The starting antibody Fv covered a mixed surface on UPF0250 protein HMPREF1052_1112 from Pasteurellaceae: a hydrophobic patch where helices meet strands, a polar strand face, and a serine-rich loop. All structures and outcomes here were computed, and none was measured experimentally.

Target: MATEQDFEKLKEVMEFPAKMTFKVAGINREGLAADLVAVVQQYLKGDYTPRETKSSKGTYNSVSIDIVAENFDQVETLYKELAKVDGVKLVI

Starting design: VH: EVQLVESGGGLVQPGGSLRLSCAASGFTLSYYAMSWVRQAPGKGLEWVSLIDYFGLPNYADSVKGRFIISRDNSKNTLYLQMNSLRAEDTAVYYCARLGEFGPSYVWGQGTTVTVSS VL: DIQLTQSPSFLSASVGDRVTITCRASQGIDPYFAWYQQKPGKAPKLLIYGDDSLASGVPSRFSGSGSGTEFKLTISSLQPEDFATYYCQQVAKGITITFGQGTRLEIK

Folding the sequences together gives this model.
Amino acid sequence: MATEQDFEKLKEVMEFPAKMTFKVAGINREGLAADLVAVVQQYLKGDYTPRETKSSKGTYNSVSIDIVAENFDQVETLYKELAKVDGVKLVI
Amino acid sequence: EVQLVESGGGLVQPGGSLRLSCAASGFTLSYYAMSWVRQAPGKGLEWVSLIDYFGLPNYADSVKGRFIISRDNSKNTLYLQMNSLRAEDTAVYYCARLGEFGPSYVWGQGTTVTVSS
Amino acid sequence: DIQLTQSPSFLSASVGDRVTITCRASQGIDPYFAWYQQKPGKAPKLLIYGDDSLASGVPSRFSGSGSGTEFKLTISSLQPEDFATYYCQQVAKGITITFGQGTRLEIK
């Protein structure tokens, strides 16, 4: 699990605005992508089109959301808040 | 073609340092989580370290505080800085690209590190 | 940390046999589970991942099964090129990776 020290190191090297992708893997349930977009919209107003990749048997879904982060607080907040969405197993 | 090539291995004394490199081609390294996996002679695979595409690292307990994973996106290259080396760090070191759900699809051929008095 | 224990550690079988290798976790595993094949002097090769999905280019005689704390790799009809060491792997919470100790498969 990423630590506060790890985030401080990342903050020192990031330049903003930053174009980036959050990739979130979790259970393939109805509404996963929509719930993730809703979290992004709480912190970054806008329209988002998530990209979804299912595991071959459909048990899991990987959801990618492209954003333009304006500052590091947005990046850290989204990393932590996306991980809390029901069914999410991994944010990378 | 997607490829990973490790380099920088060699013979080093206990307490010494060595930096491994992993050059990526055919893909943009910063779009993927990357890892280092080692294998001691005659032994199994042991995970060493991972860096996600954000640049956030994680380490096995056996190397935490001694090894530093990093990357240089302009060179499309992953690094492993190994400090305070011990005999038990002797191994072939592989770099690997992680897939969507955590498996390692792409592996390098490995570079050999020998830590000996 | 999660420990993965493979059984058997060593297996000798004939061409055409069905073989099964078992991986047991010290506690319940996340869905990020995989199997690898490694031949001497070569890097590991991914066989099975996720929800027992077969990796690209892997023959259909390989299959995975299991859940919870016990997972199995099955080779339905053993071929000479299947002589190798097999490893299970899982990705734990916090992106910590663990491998099993390996199972060496020799062809009689």

Numbering is sequential along each chain. Binder residues are marked VH or VL, and unmarked residues are the target's. Each variant was compared with the template, the best design up to then.

## Variant 1: VH 100

Lysine in place of VH Glu100, in CDR-H3, weakened the modelled interaction. The glutamate had hydrogen-bonded to Ser62, whereas lysine bonded to Thr53. A positive charge may be unwelcome near Lys23.

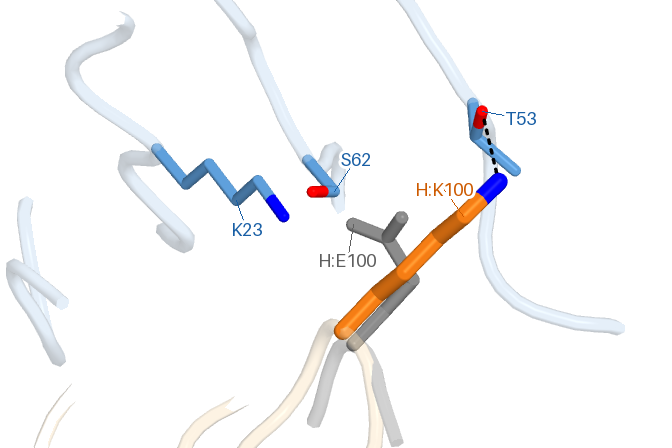
Lysine in place of VH Glu100 near Lys23, Thr53 and Ser62, with the old side chain gray, the new orange and the target blue. In every panel, a dashed line is a polar contact in that particular model; the text follows the consensus of the predictions, so the two can differ.

## Variant 2: VH 53, 56 and 58

Leucine in place of VH Tyr53, with valines in place of VH Leu56 and VH Asn58, made a poorer predicted binder. In CDR-H2, VH 53 lost its hydrogen bonds to the backbone of Thr21, Phe22 and Lys23, while the shorter VH Val56 no longer reached Phe7 or Tyr79. Either loss could have mattered.

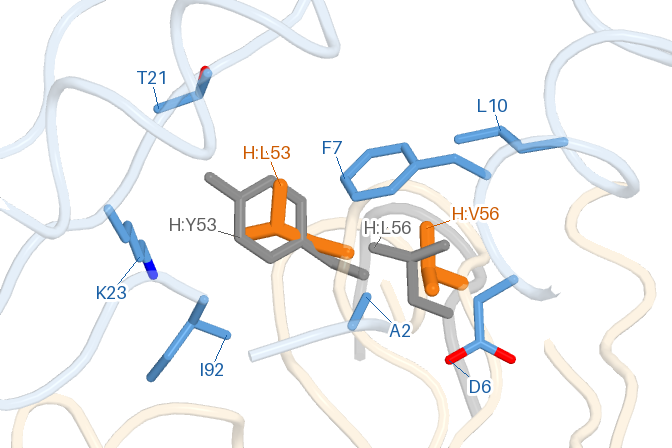
Leucine in place of VH Tyr53 and valine in place of VH Leu56, with Phe7, Leu10, Thr21 and Lys23.

## Variant 3: VH 101, VL 32 and 51

Tryptophan in place of VH Phe101, phenylalanine in place of VL Tyr32 and proline in place of VL Asp51 were together predicted to be damaging. The original residues had touched Tyr60, Leu90 and Thr59, respectively, among others. The variant could not be placed reliably, leaving the cause unresolved.

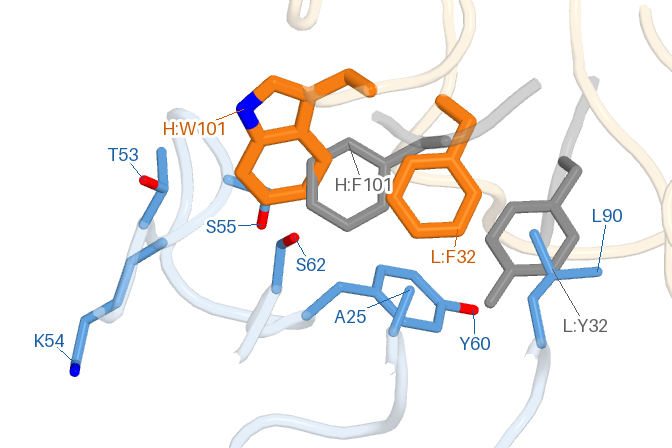
Tryptophan in place of VH Phe101 and phenylalanine in place of VL Tyr32, with Ala25, Tyr60 and Leu90.

## Variant 4: VH 54

With isoleucine in place of VH Phe54, the Fv was predicted to bind more tightly. The side chain kept Met20 and Tyr79 and exchanged Phe22 for Leu10, while VH Asp52 gained a hydrogen bond to Tyr79. A compact, branched group may fit this hydrophobic patch better than a ring. This became the template.

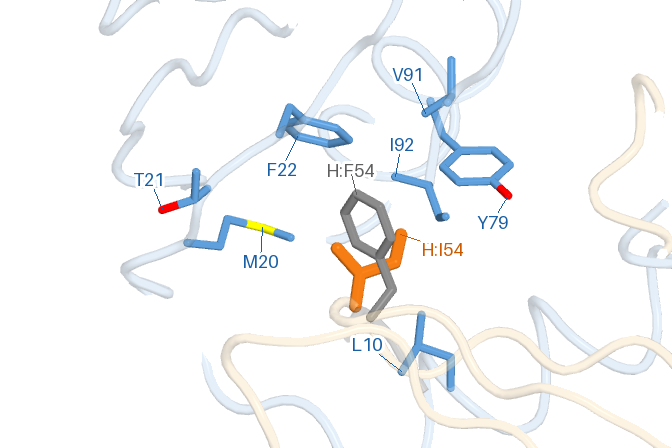
Isoleucine in place of VH Phe54 among Leu10, Met20, Phe22 and Tyr79.

## Variant 5: VH 99 and VL 31

Asparagine in place of VH Gly99 and serine in place of VL Pro31 were predicted to be tolerated, with little change. VH 99 only grazed Ile92 in both designs, and VL 31 lost its contact with Tyr60. Both positions seemed peripheral, and the template stayed.

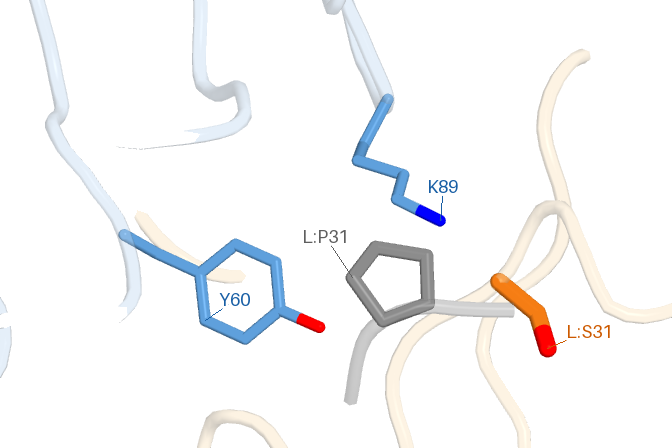
Serine in place of VL Pro31, with Tyr60 and Lys89.

## Variant 6: VH 54 and 98, VL 93

The modelled interaction became much weaker with leucine in place of VH Ile54 and phenylalanines in place of VH Leu98 and VL Lys93. VH 54 lost Leu10 and VH 98 lost Ile92. The new VL ring settled against Ala83, Leu90 and Val91, apparently without compensating.

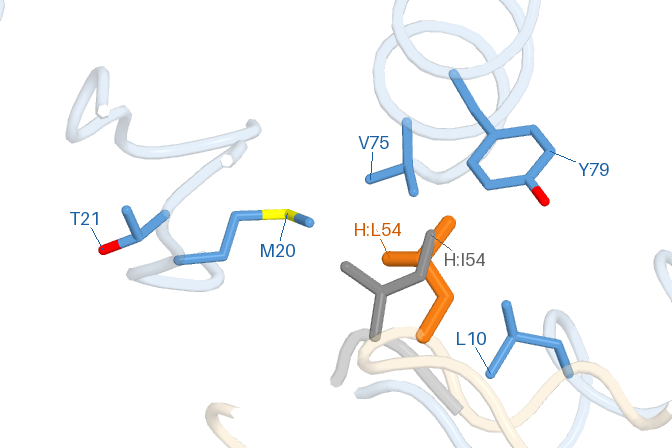
Leucine in place of VH Ile54, with Leu10, Met20 and Tyr79.

## Variant 7: VH 98, VL 51 and 93

A variant with methionine in place of VH Leu98, glutamine in place of VL Asp51 and tyrosine in place of VL Lys93 was predicted to bind more weakly. VH 98 again let go of Ile92, VL 51 lost its hydrogen bonds to Ser55 and the following loop residues, and the tyrosine merely brushed Ala83. No single edit could be blamed.

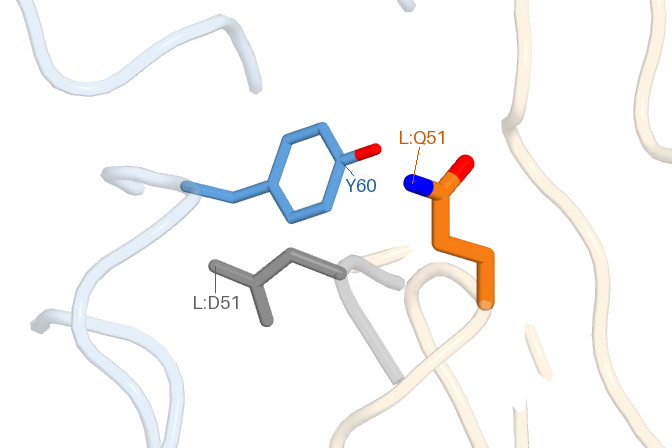
Glutamine in place of VL Asp51 near Tyr60, with the old binder overlaid on the new pose.

## Variant 8: VH 56

Lysine in place of VH Leu56 gave a poorer predicted binder. It retained Asp6, Phe7 and Tyr79 but lost Ala2 and Leu10, and neighbouring VH Ile54 lost Met20. Despite the nearby aspartate, this spot probably prefers an uncharged, hydrophobic side chain.

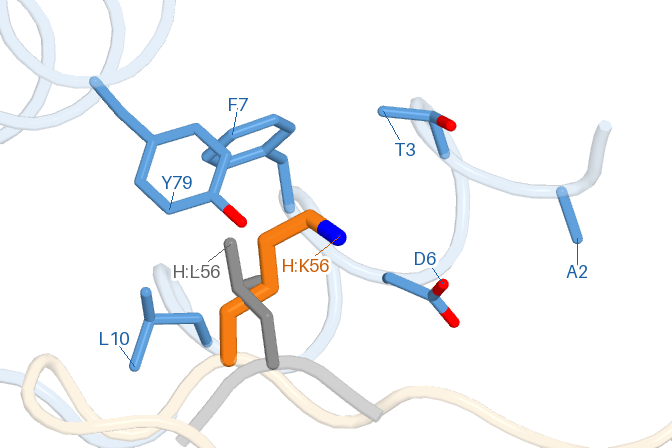
Lysine in place of VH Leu56, with Asp6, Phe7, Leu10 and Tyr79.

## Variant 9: VH 54 and VL 95

Methionine in place of VH Ile54 plus tyrosine in place of VL Ile95 was predicted to be highly damaging. Methionine traded Leu10 for Phe22, and the bond from VH Asp52 to Tyr79 vanished, echoing the starting arrangement. The tyrosine kept Leu90 and Ile92, so the contacts hardly explained so large a drop.

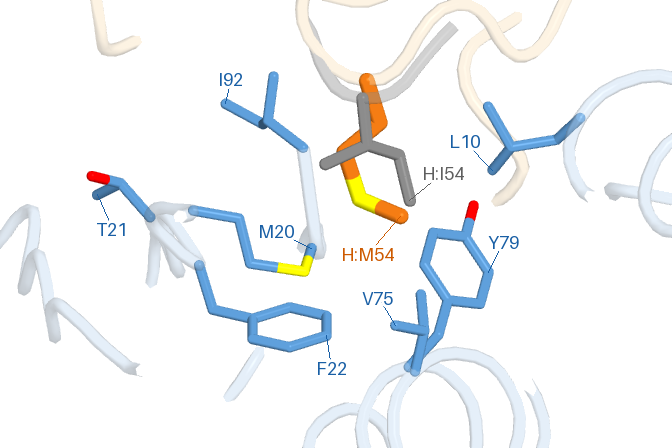
Methionine in place of VH Ile54, with Leu10, Met20, Phe22 and Tyr79.

## Variant 10: VH 100 and 101

Arginine in place of VH Glu100 and glutamine in place of VH Phe101 made a far poorer predicted binder. In the template, the glutamate formed a salt bridge with Lys23, and the ring lay against Ala25, Ser55 and Tyr60. No trustworthy pose emerged, though charge repulsion and lost aromatic packing were plausible causes.

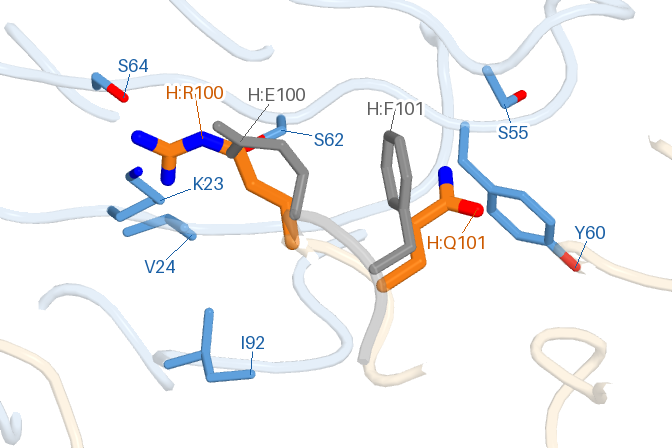
Arginine in place of VH Glu100 and glutamine in place of VH Phe101, overlaid on the template's pose near Lys23 and Tyr60.

## Variant 11: VH 101, VL 52 and 93

With threonine in place of VH Phe101 and tyrosines in place of VL Asp52 and VL Lys93, the Fv was predicted to bind much more weakly. Threonine reached only Thr53 and Ser55, abandoning the stretch from Tyr60 to Ser62, and neither tyrosine made substantial contact. Losing the broad ring seemed the likeliest cause, although it was not tested alone.

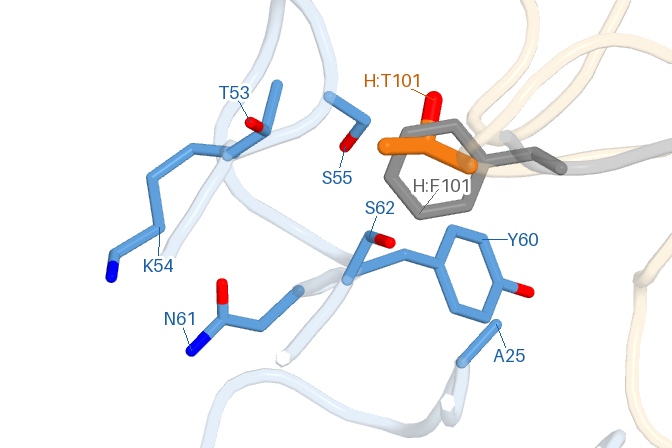
Threonine in place of VH Phe101, with Thr53, Ser55, Tyr60 and Ser62.

## Variant 12: VL 32, 53 and 95

Phenylalanine in place of VL Tyr32, aspartate in place of VL Ser53 and leucine in place of VL Ile95 strengthened the modelled interaction. The phenylalanine added Lys89 to Ala25, Tyr60 and Leu90, while leucine kept Leu90 and Ile92. The aspartate bonded to Ser56's backbone as well as its side chain, and VL Asp52 gained a salt bridge with Lys57. Extra acidity may suit this lysine-bearing loop, but the edits shared the credit and all entered the template.

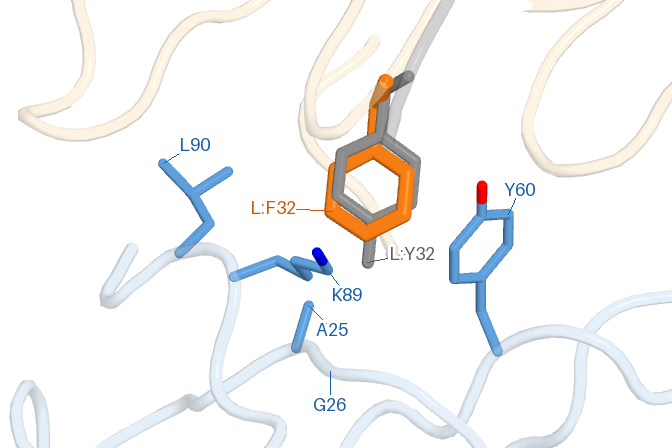
Phenylalanine in place of VL Tyr32, with Ala25, Tyr60, Lys89 and Leu90.

## Variant 13: VH 53 and 100

Threonine in place of VH Tyr53 and aspartate in place of VH Glu100 were jointly predicted to be advantageous. Threonine added hydrogen bonds to the backbone of Thr21 and Ile92. Aspartate preserved the Lys23 salt bridge, bonded to the target's Thr53, and engaged Ser62 through its own backbone. Short polar groups may fit these strands more closely, and both were carried forward.

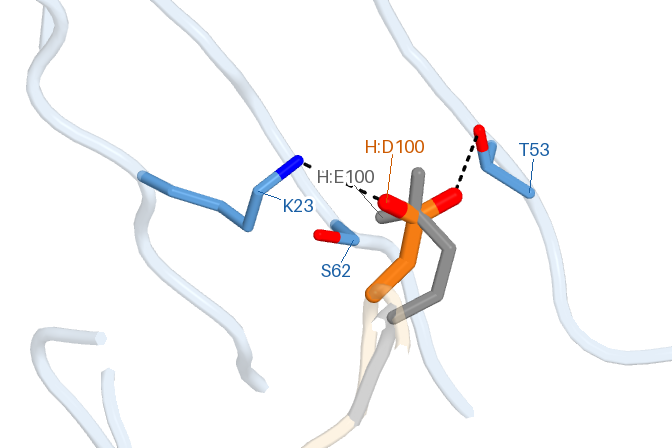
Aspartate in place of VH Glu100, with Lys23, Thr53 and Ser62.

## Variant 14: VH 53 and 57, VL 51

Tyrosine in place of VH Thr53, with alanines in place of VH Pro57 and VL Asp51, greatly weakened the modelled interaction. Tyrosine spread over Thr21, Phe22 and Lys23, bonding to the Lys23 backbone but losing threonine's hydrogen bonds. Neither alanine held any lasting contact, whereas VL Asp51 had bonded to Ser55 and Thr59. The edits' separate effects remained unknown.

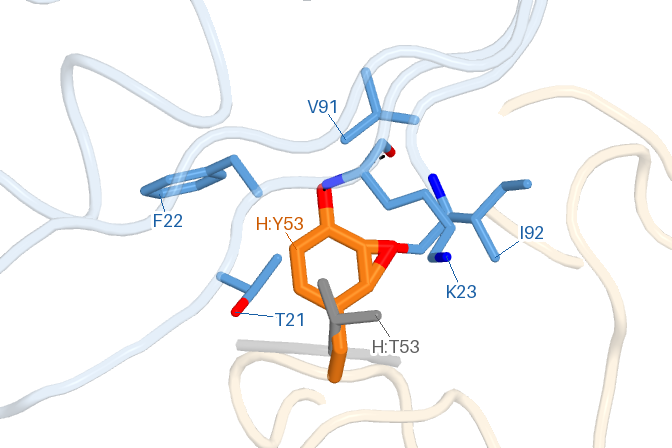
Tyrosine in place of VH Thr53, with Thr21, Phe22, Lys23 and Ile92.

## Variant 15: VL 51

Isoleucine in place of VL Asp51 left predicted binding essentially unchanged. The aspartate's loop contacts disappeared, but VL Tyr49 picked up Ser55 and Ser56, perhaps compensating. A well-connected residue thus appeared replaceable, though the template kept it.

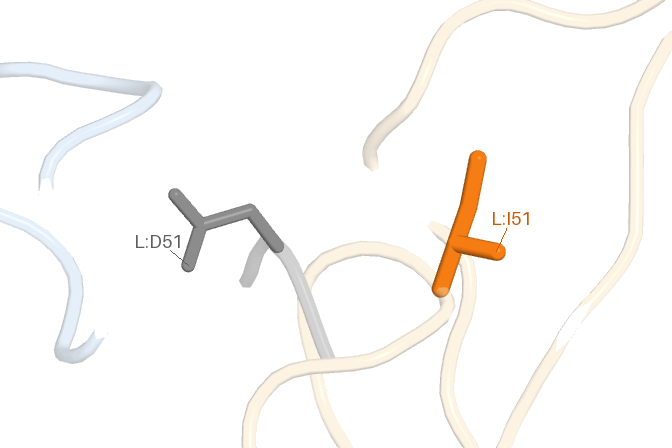
Isoleucine in place of VL Asp51, with the old binder overlaid on the new pose and no target residue close enough to draw.

## Variant 16: VH 100

Leucine in place of VH Asp100 was predicted to be damaging. It still rested against the target's Thr53 and Ser62 but lost the hydrogen bonds and the Lys23 salt bridge. Similar bulk apparently could not substitute for charge and polarity.

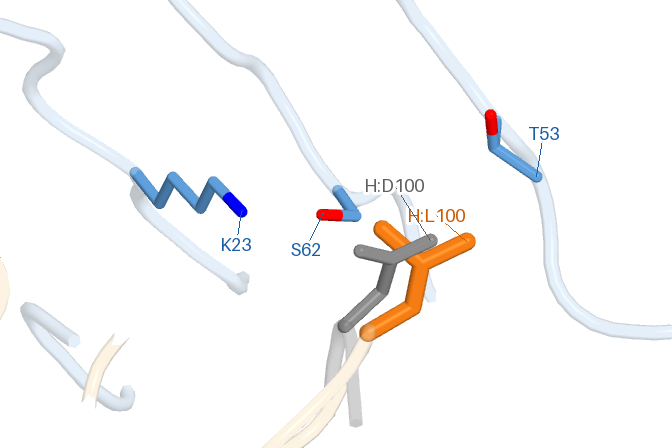
Leucine in place of VH Asp100, with Lys23, Thr53 and Ser62.

## What the predictions favor

Variant 13 was the best design, a far better predicted binder than the start, with a confidently modelled interface. It carried VH Thr53, VH Ile54, VH Asp100, VL Phe32, VL Asp53 and VL Leu95.

Final design: VH: EVQLVESGGGLVQPGGSLRLSCAASGFTLSYYAMSWVRQAPGKGLEWVSLIDTIGLPNYADSVKGRFIISRDNSKNTLYLQMNSLRAEDTAVYYCARLGDFGPSYVWGQGTTVTVSS VL: DIQLTQSPSFLSASVGDRVTITCRASQGIDPFFAWYQQKPGKAPKLLIYGDDDLASGVPSRFSGSGSGTEFKLTISSLQPEDFATYYCQQVAKGLTITFGQGTRLEIK

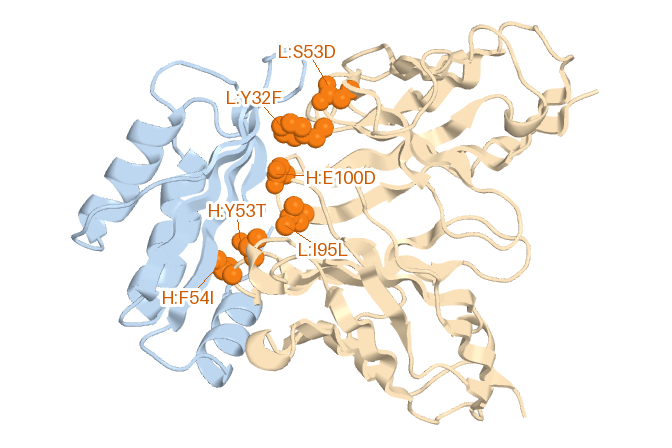
The final complex, with the target pale blue, the binder pale orange and side chains changed from the start as orange spheres.

The predictions favored aliphatic side chains on the hydrophobic patch: VH Ile54 against Met20, Phe22 and Tyr79, and VH Leu56 against Phe7 and Leu10. On the strands, they favored an acid at VH 100 facing Lys23 and an aromatic ring at VH 101 beside Tyr60.

Other preferences rested on combined edits: threonine at VH 53 for backbone hydrogen bonds, phenylalanine at VL 32 against Ala25 and Leu90, leucine at VL 95 against Ile92, and aspartate at VL 53 for Ser56. VL 31, VL 51 and VH 99 allowed some variation. The changes to avoid, by these predictions, were a positive charge at VH 56 or VH 100, a hydrophobic replacement for the VH 100 acid and, less certainly, loss of the VH 101 ring.